# Antibody Fv design against a WXG100 family protein

The target is a WXG100 family type VII secretion target from Eubacteriales.

Target sequence: MAEEKELYVVSAQLQALSEKLEGMQRTAAGCCDMLDQKAAELENFFAGRGGAALQKHFRRETECCREEMEGLHDYAERLQKIAAEYEAAEKENRNGAEGT

Starting Fv, with each chain numbered sequentially: VH: DVQLQESGPSLVKPSQTLSLTCSVTGDVISDAAWSWIRKFPGNRLEYMGYVNSNGYTYYNPSLKSRISITRDTSKNQYYLDLNSVTTEDTATYYCANFFLNYWGQGTLVTVSA VL: DIVLTQSPATLSVTPGNSVSLSCRASQSIKSHVHWYQQKSHESPRLLIKYADILASGIPSRFSGSGSGTDFTLSINSVETEDFGMYFCQQSSRDPLTFGGGTKLEIK

Modelled complex:
Amino acid sequence: MAEEKELYVVSAQLQALSEKLEGMQRTAAGCCDMLDQKAAELENFFAGRGGAALQKHFRRETECCREEMEGLHDYAERLQKIAAEYEAAEKENRNGAEGT
Amino acid sequence: DVQLQESGPSLVKPSQTLSLTCSVTGDVISDAAWSWIRKFPGNRLEYMGYVNSNGYTYYNPSLKSRISITRDTSKNQYYLDLNSVTTEDTATYYCANFFLNYWGQGTLVTVSA
Amino acid sequence: DIVLTQSPATLSVTPGNSVSLSCRASQSIKSHVHWYQQKSHESPRLLIKYADILASGIPSRFSGSGSGTDFTLSINSVETEDFGMYFCQQSSRDPLTFGGGTKLEIK
């Protein structure tokens, strides 16, 4: 009973952390998309090498940021799978108690 | 338990603004992010955008100049405004949480003259 | 945008039989795919998250598999309440996108 409740609480906490990481990742990715869009708009207003150089700088920075955000996706998915393992362990404990 | 409920007009004329309200119970809207989705005739679903806990908004580029998502934390409500509608905006509109695991019942909005 | 292509568009099945529904992504989404059921006049219901994790309260006859671009929703021993529309949805990149759906109907 106490062990079963602890496994459920751990699973719920892992799911909550996973969701927080996904939220952070989506917001950061959205900011990167907005920067790319604004850089493209600036290039349209400032024709020539200056506008192209600025857009290249922003794309380089947003590309780096997106690569780092992929790690948050991976962590969030991993936390969900670990949470599922804790829920499976809770179910196995319940079945064992009933079956025995 | 989080519950979401859409409300607003079921009929809107072309060129007007479609305005919908989502009322949320069982959670505080300032603590989370909230989405709008629509389903066209023919079963095509389109993600429209979200507003997050800091008030940051994301809009699908397909709607970028026409859509606004706002919130009123004192009423625990968030809103969709879609400007300059056409008959192609006829759809069932859903509010949902950020992760799309809690959905409202949906409200059909028809755009016709 | 990431395009999700579901097949078949319609799947007729006799209750008690098993089925598999396909979702194919236009680019790798790793395991960031989720499956929804929608019955007539209802809102979508989450079935599977992250390709293969069963959502809370969903019967164990539902399962998911796949990674990268090819994903499958499996229903073992279809029951009469299972008929309706099934959608896949990706969360790898905004805008979030949905497949065109598979209609599961009685044969």
């Amino acid at each position: 009973m106490a062990e079963e409740k602890e496994l459920y609480v751990v699973s719920a906490q892992l799911q909550a952390l996973s969701e927080k990481l996904e939220g952070m990742q989506r917001t950061a990715a959205g900011c990167c998309d907005m920067l790319d869009q604004k850089a493209a708009e600036l290039e349209n207003f400032f024709a020539g090498r200056g506008g192209a150089a600025l857009q290249k700088h922003f794309r380089r920075e947003t590309e780096c940021c997106r690569e780092e955000m992929e790690g948050l996706h991976d962590y969030a998915e991993r936390l969900q799978k670990i949470a599922a393992e804790y829920e499976a362990a809770e179910k196995e404990n319940r079945n064992g108690a009933e079956g025995t | 338990d989080v519950q979401l409920q859409e409300s607003g007009p079921s009929l809107v004329k072309p060129s007007q603004t479609l305005s919908l309200t989502c009322s949320v119970t069982g959670d505080v809207i300032s603590d989370a992010a909230w989405s709008w989705i629509r389903k066209f005739p023919g079963n095509r679903l389109e993600y429209m955008g979200y507003v997050n806990s800091n008030g940051y908004t994301y809009y699908n580029p397909s709607l970028k100049s026409r859509i606004s998502i706002t919130r009123d934390t004192s009423k625990n409500q968030y809103y969709l405004d879609l400007n300059s509608v056409t008959t192609e905006d006829t759809a069932t509109y859903y509010c949902a949480n950020f992760f799309l695991n809690y959905w409202g019942q949906g409200t059909l909005v028809t755009v016709s003259a | 945008d990431i395009v999700l292509t579901q097949s078949p568009a319609t799947l007729s099945v006799t209750p008690g039989n098993s089925v598999s529904l396909s979702c194919r992504a236009s680019q790798s989404i790793k395991s960031h795919v989720h499956w929804y059921q929608q019955k007539s006049h209802e809102s979508p219901r989450l079935l599977i998250k992250y390709a293969d994790i069963l959502a809370s309260g969903i019967p164990s006859r539902f399962s998911g598999s796949g990674s990268g671009t090819d994903f499958t929703l499996s229903i073992n021993s279809v029951e009469t309440e299972d008929f309706g529309m099934y959608f896949c949805q990706q969360s790898s990149r905004d805008p979030l996108t949905f497949g065109g759906g598979t209609k599961l109907e009685i044969k």

Nothing here was measured: all structures and binding effects are computed predictions.

## 1. Heavy F98K

Heavy F98, in CDR-H3, packs against target G23 and R26. F98K is predicted to make binding much weaker. The variant has no reliable pose, but a positive charge beside target R26 is a plausible cause. The starting design remains the parent, meaning the best design so far.

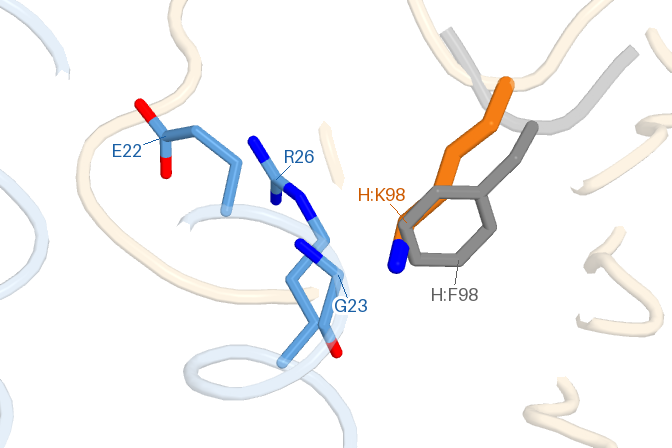
Heavy F98K with target E22, G23 and R26, showing the old side chain in gray, the new one in orange and target residues in blue. Dashes in these pictures mark polar contacts in a single prediction; the text counts only contacts that most of the models share.

## 2. Heavy F98L

The same phenylalanine, lying against target G23 and R26, becomes leucine. Under this variant, interaction with the target is predicted to be favoured. Leucine keeps only the R26 packing, while light S56 gains a hydrogen bond to target E87 and the light S91 backbone one to target H73. A smaller nonpolar side chain may let the Fv settle more closely. F98L is carried forward.

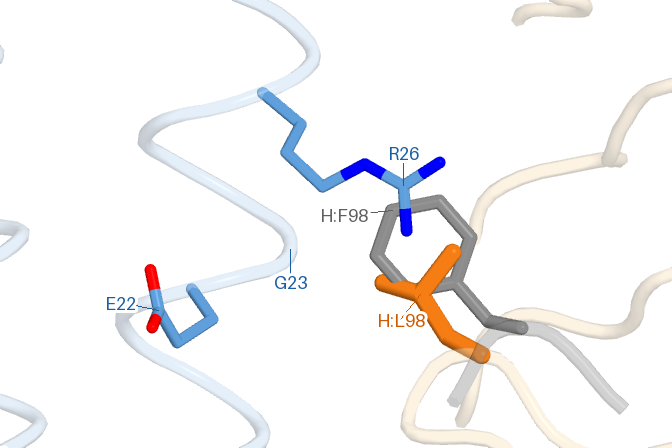
Heavy F98L with target E22, G23 and R26.

## 3. Heavy N101R, light D52N and L96R

Heavy N101 (CDR-H3) grazes target E19, light D52 (CDR-L2) pairs with target K81, and light L96 (CDR-L3) packs against target R26. The short version: likely worse binding, so the parent stays.

Heavy R101 gains a salt bridge to E19, but light N52 gives up the bridge to K81. Light R96 puts a like charge beside target R26, which loses its hydrogen bond from heavy Y47. Repulsion is a reasonable suspect, though no edit is isolated.

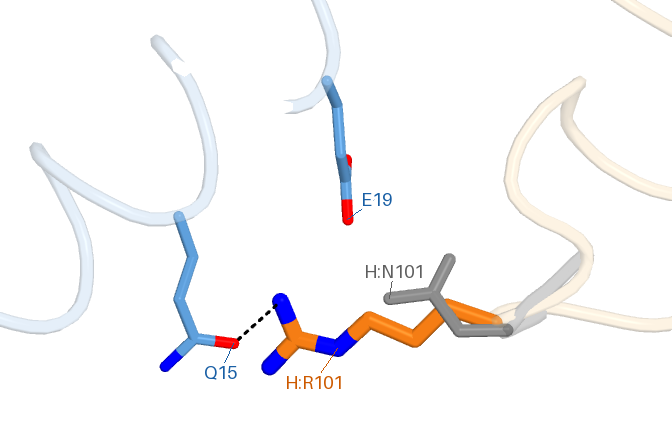
Heavy N101R with target Q15 and E19.

## 4. Light I53S

Light I53, in CDR-L2, rests against target Q80 and K81. I53S is likely a setback, and the parent is kept. Serine and the light Y50 backbone both hydrogen-bond to K81, but these bonds apparently do not repay the lost packing along the long target side chains.

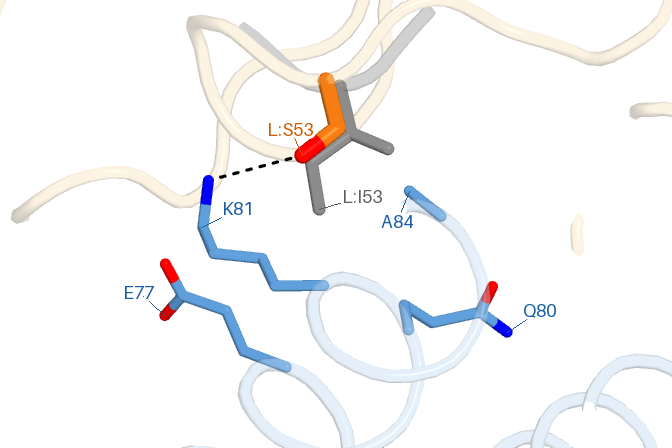
Light I53S with target E77, Q80, K81 and A84.

## 5. Light S31F

Light S31, in CDR-L1, only brushes target E77 in the parent. Our model suggests that S31F greatly hinders recognition of the target, so it is dropped. No dependable pose emerges to explain this, although a bulky ring may fit poorly beside this acidic surface.

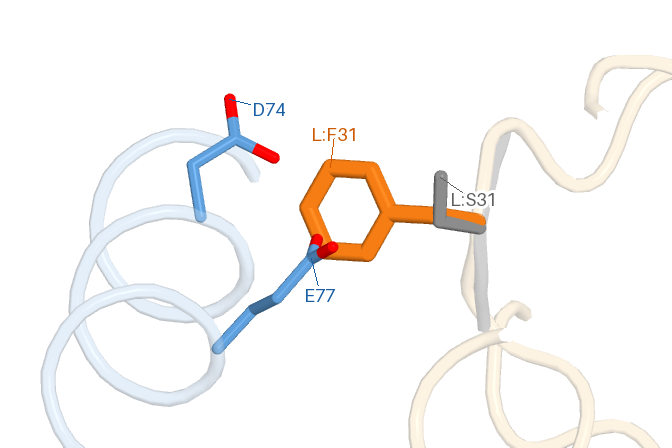
Light S31F laid onto the parent's pose, with target D74 and E77.

## 6. Light H32R

Light H32, also in CDR-L1, packs against target H73. Introducing H32R raises the predicted affinity. Arginine keeps that packing and adds salt bridges to target E70 and D74, probably because it has both the reach and the charge for this acidic patch. An unfavourable approach of light R93 to target R66 also disappears. This variant becomes the parent.

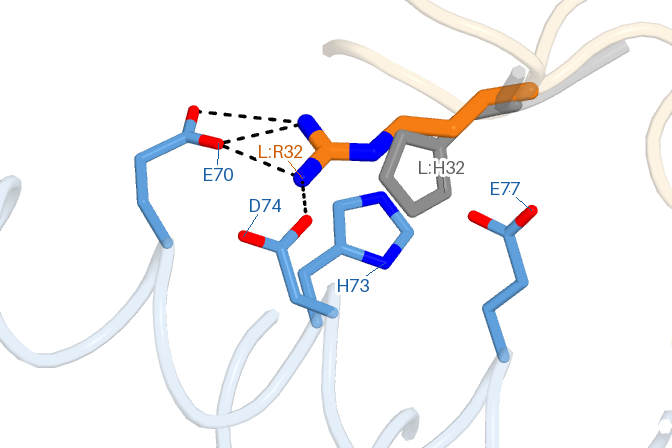
Light H32R with target E70, H73, D74 and E77.

## 7. Light S92N

Light S92, in CDR-L3, makes slight contact with target H73. S92N leaves predicted binding about the same. Asparagine is equally peripheral, and light K30 loses its salt bridge to target D74 at no evident cost. The parent is unchanged.

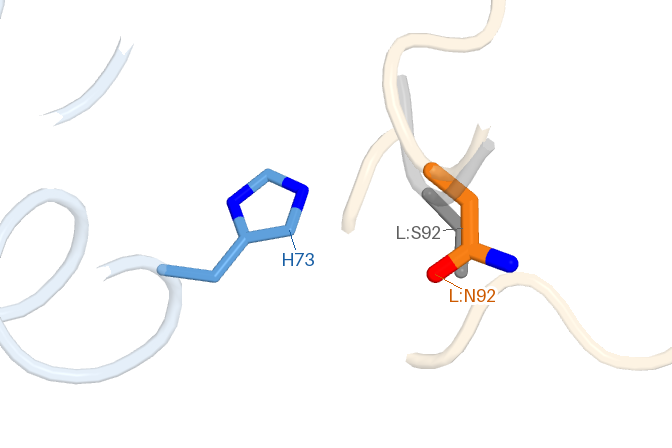
Light S92N with target H73.

## 8. Heavy D31L and L98F, light K49H

Heavy D31 (CDR-H1) grazes target K20, heavy L98 lies against target R26, and light framework K49 hydrogen-bonds to target Q80. Under this variant, interaction is expected to be disfavoured, and the parent stands.

Heavy F98 regains target G23 and adds a backbone hydrogen bond to R26. However, heavy L31 makes no lasting contact, light H49 hardly reaches Q80, and light S56 releases target E87. The result agrees with the earlier preference for leucine at heavy 98, but any of the edits could contribute.

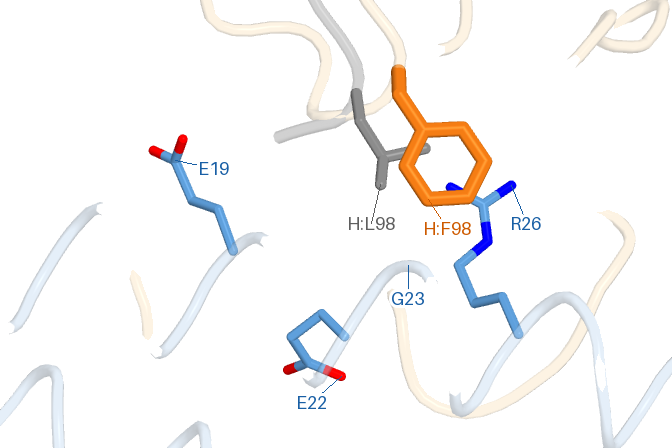
Heavy L98F with target E19, E22, G23 and R26.

## 9. Heavy L98I

Heavy L98, packed against target R26, becomes its isomer. The short version for L98I: likely no change. Isoleucine keeps the packing and hydrogen-bonds to R26 through its backbone, while heavy Y50 bonds to the target T27 backbone. Either branched aliphatic shape seems to fit, and the parent keeps leucine.

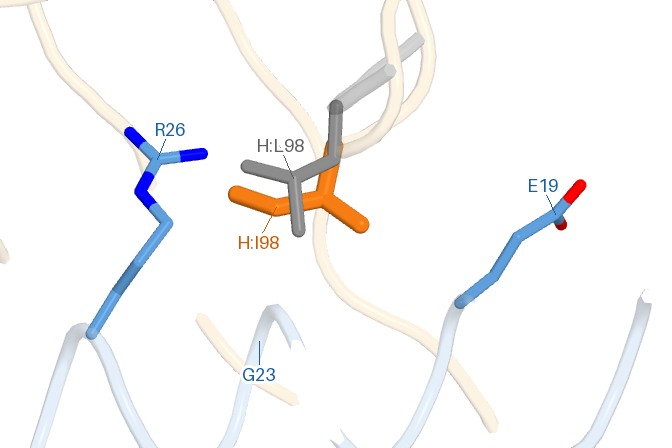
Heavy L98I with target E19, G23 and R26.

## 10. Heavy L98Y, light Y50F and D94N

Heavy L98 packs against target R26, with which light D94 (CDR-L3) forms a salt bridge. Light Y50 (CDR-L2) hydrogen-bonds to target E22 and lies against E77 and Q80. The combination is likely a major setback and is discarded.

The model cannot place this variant with confidence. Added bulk and a lost countercharge around R26 could matter, as could the missing hydroxyl at light 50, but their effects cannot be separated.

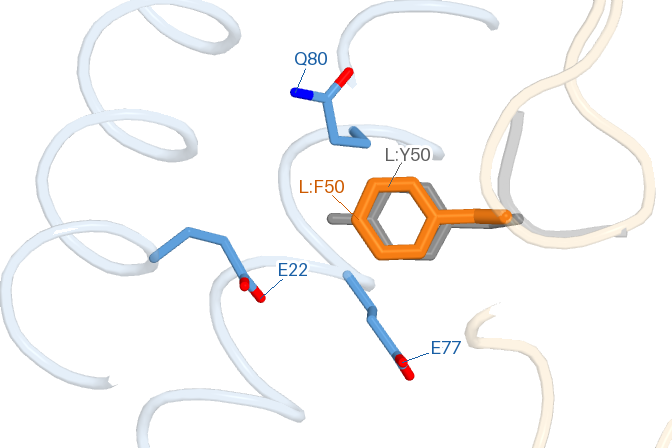
Light Y50F with target E22, E77 and Q80.

## 11. Heavy Y56S, light D52T and L96F

Heavy Y56 (CDR-H2) covers target T27, light D52 pairs with target K81, and light L96 packs against target R26. Our model suggests that these edits hinder recognition, so the parent stays.

Heavy S56 scarcely reaches T27, and light T52 loses touch with the target. Light F96 still packs, but heavy Y47 again loses its hydrogen bond to R26. Both larger replacements at light 96 coincide with that loss, hinting at limited room.

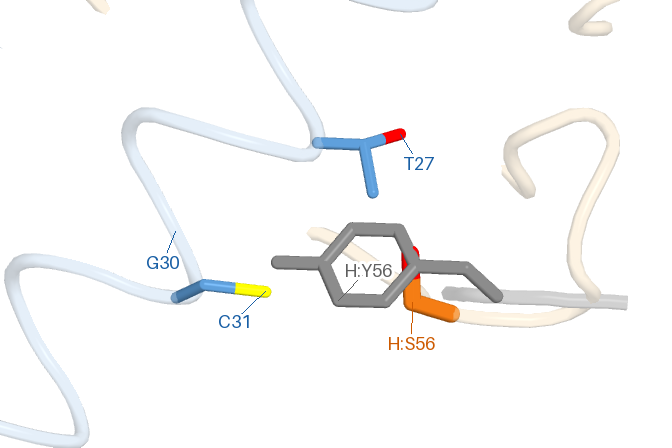
Heavy Y56S with target T27, G30 and C31.

## 12. Light Y50R

Light Y50 spans target E22, E77 and Q80. Introducing Y50R lowers the predicted affinity, and the parent retains tyrosine.

Arginine still packs against E77 and Q80 and hydrogen-bonds to Q80, but loses the bond to E22 and forms no salt bridge. Light K49 releases Q80, light D52 releases target K81, and heavy L98 shifts from target R26 to E19 and E22. Nearby acids are apparently not enough if an arginine disturbs the surrounding fit.

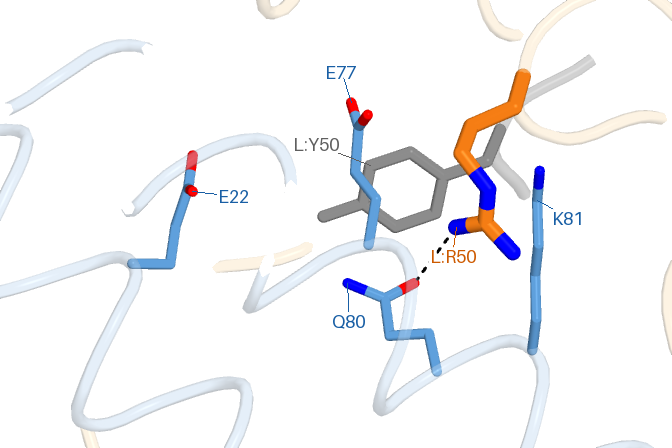
Light Y50R with target E22, E77, Q80 and K81.

## 13. Heavy D31N, light R32Q and Y50F

Heavy D31 brushes target K20, light R32 bridges to target E70 and D74, and light Y50 hydrogen-bonds to target E22. Together, these edits make predicted binding much weaker and are not kept.

Heavy N31 has no steady contact. Light Q32 packs against and hydrogen-bonds to target H73 but loses the salt bridges, while light F50 keeps its packing without the E22 bond. Losing these polar anchors together probably explains the drop.

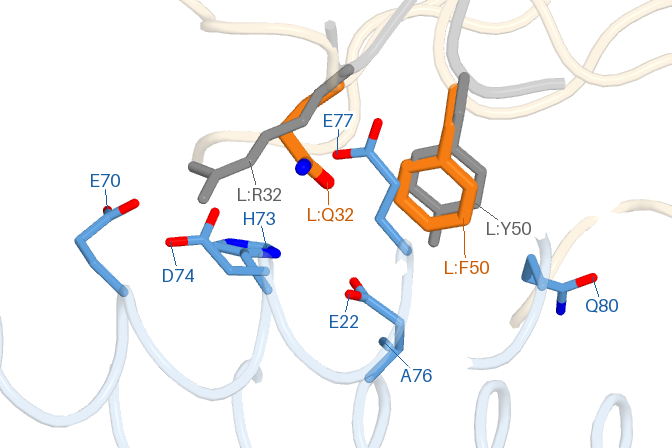
Light Y50F and R32Q with target E22, E70, H73, D74, A76, E77 and Q80.

## 14. Light Y50H, S56H and S91Y

Light Y50 contacts target E22, E77 and Q80, light S56 (CDR-L2) hydrogen-bonds to target E87, and the light S91 backbone (CDR-L3) bonds to target H73. Under this variant, interaction is predicted to be strongly disfavoured, so the parent remains.

Light H50 holds only E77, H56 barely reaches E87, and Y91 trades the hydrogen bond for packing against H73. A new salt bridge from light R32 to target E77 apparently cannot offset these combined losses.

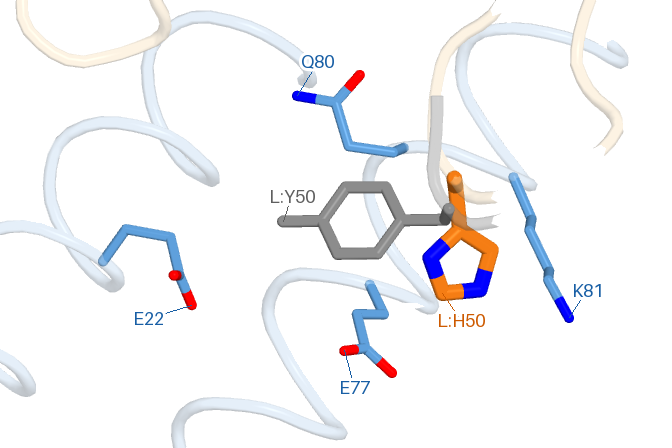
Light Y50H with target E22, E77, Q80 and K81.

## 15. Heavy S30P and F99R, light S91G

Heavy S30 (CDR-H1) has no steady target contact, heavy F99 (CDR-H3) packs against target E19 and E22, and the light S91 backbone bonds to target H73. The short version: likely better binding, and all three edits are carried forward.

Heavy R99 keeps the E19 packing and forms a salt bridge with E22. Heavy P30 stays clear of the target, though neighbouring D31 now pairs with target K20. Light G91 only grazes H73, which gains a hydrogen bond from light Y50. Matching the charge of E22 is an attractive explanation, but proline and glycine may also reshape their loops, and no edit is isolated.

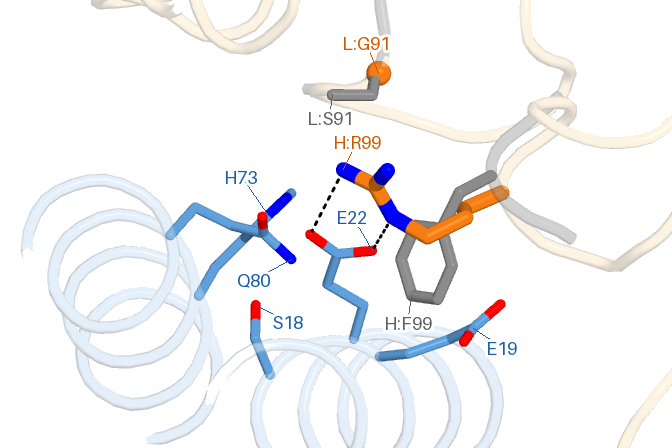
Heavy F99R and light S91G with target S18, E19, E22, H73 and Q80.

## The best design and what the target wants

Variant 15 is the best overall, carrying heavy S30P, F98L and F99R with light H32R and S91G. It is predicted to bind far better than the start, with moderate confidence in the modelled interface.

Final sequence: VH: DVQLQESGPSLVKPSQTLSLTCSVTGDVIPDAAWSWIRKFPGNRLEYMGYVNSNGYTYYNPSLKSRISITRDTSKNQYYLDLNSVTTEDTATYYCANLRLNYWGQGTLVTVSA VL: DIVLTQSPATLSVTPGNSVSLSCRASQSIKSRVHWYQQKSHESPRLLIKYADILASGIPSRFSGSGSGTDFTLSINSVETEDFGMYFCQQGSRDPLTFGGGTKLEIK

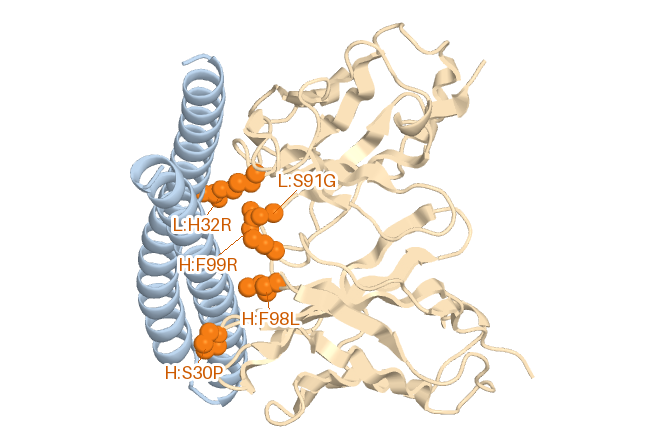
The final complex, with the target in pale blue, the binder in pale orange and side chains that differ from the start as orange spheres.

Around target R26, the predictions favour leucine or isoleucine at heavy 98, supported by heavy Y47 and Y50 and light D94 and L96. On the acidic patches, they favour arginine at light 32, alongside light K30, for target E70 and D74. Arginine at heavy 99 for target E22 is supported only in combination.

Light 50 appears to need tyrosine, which offers both ring packing and a hydrogen bond to target E22; every variant replacing it fares worse in the model. Light 53 prefers nonpolar packing against target Q80 and K81, while light K49 and S56 supply hydrogen bonds to target Q80 and E87.

The predictions argue against positive charge beside target R26, a bulky ring at light 31, and trading the packing at light 53 for a small polar side chain.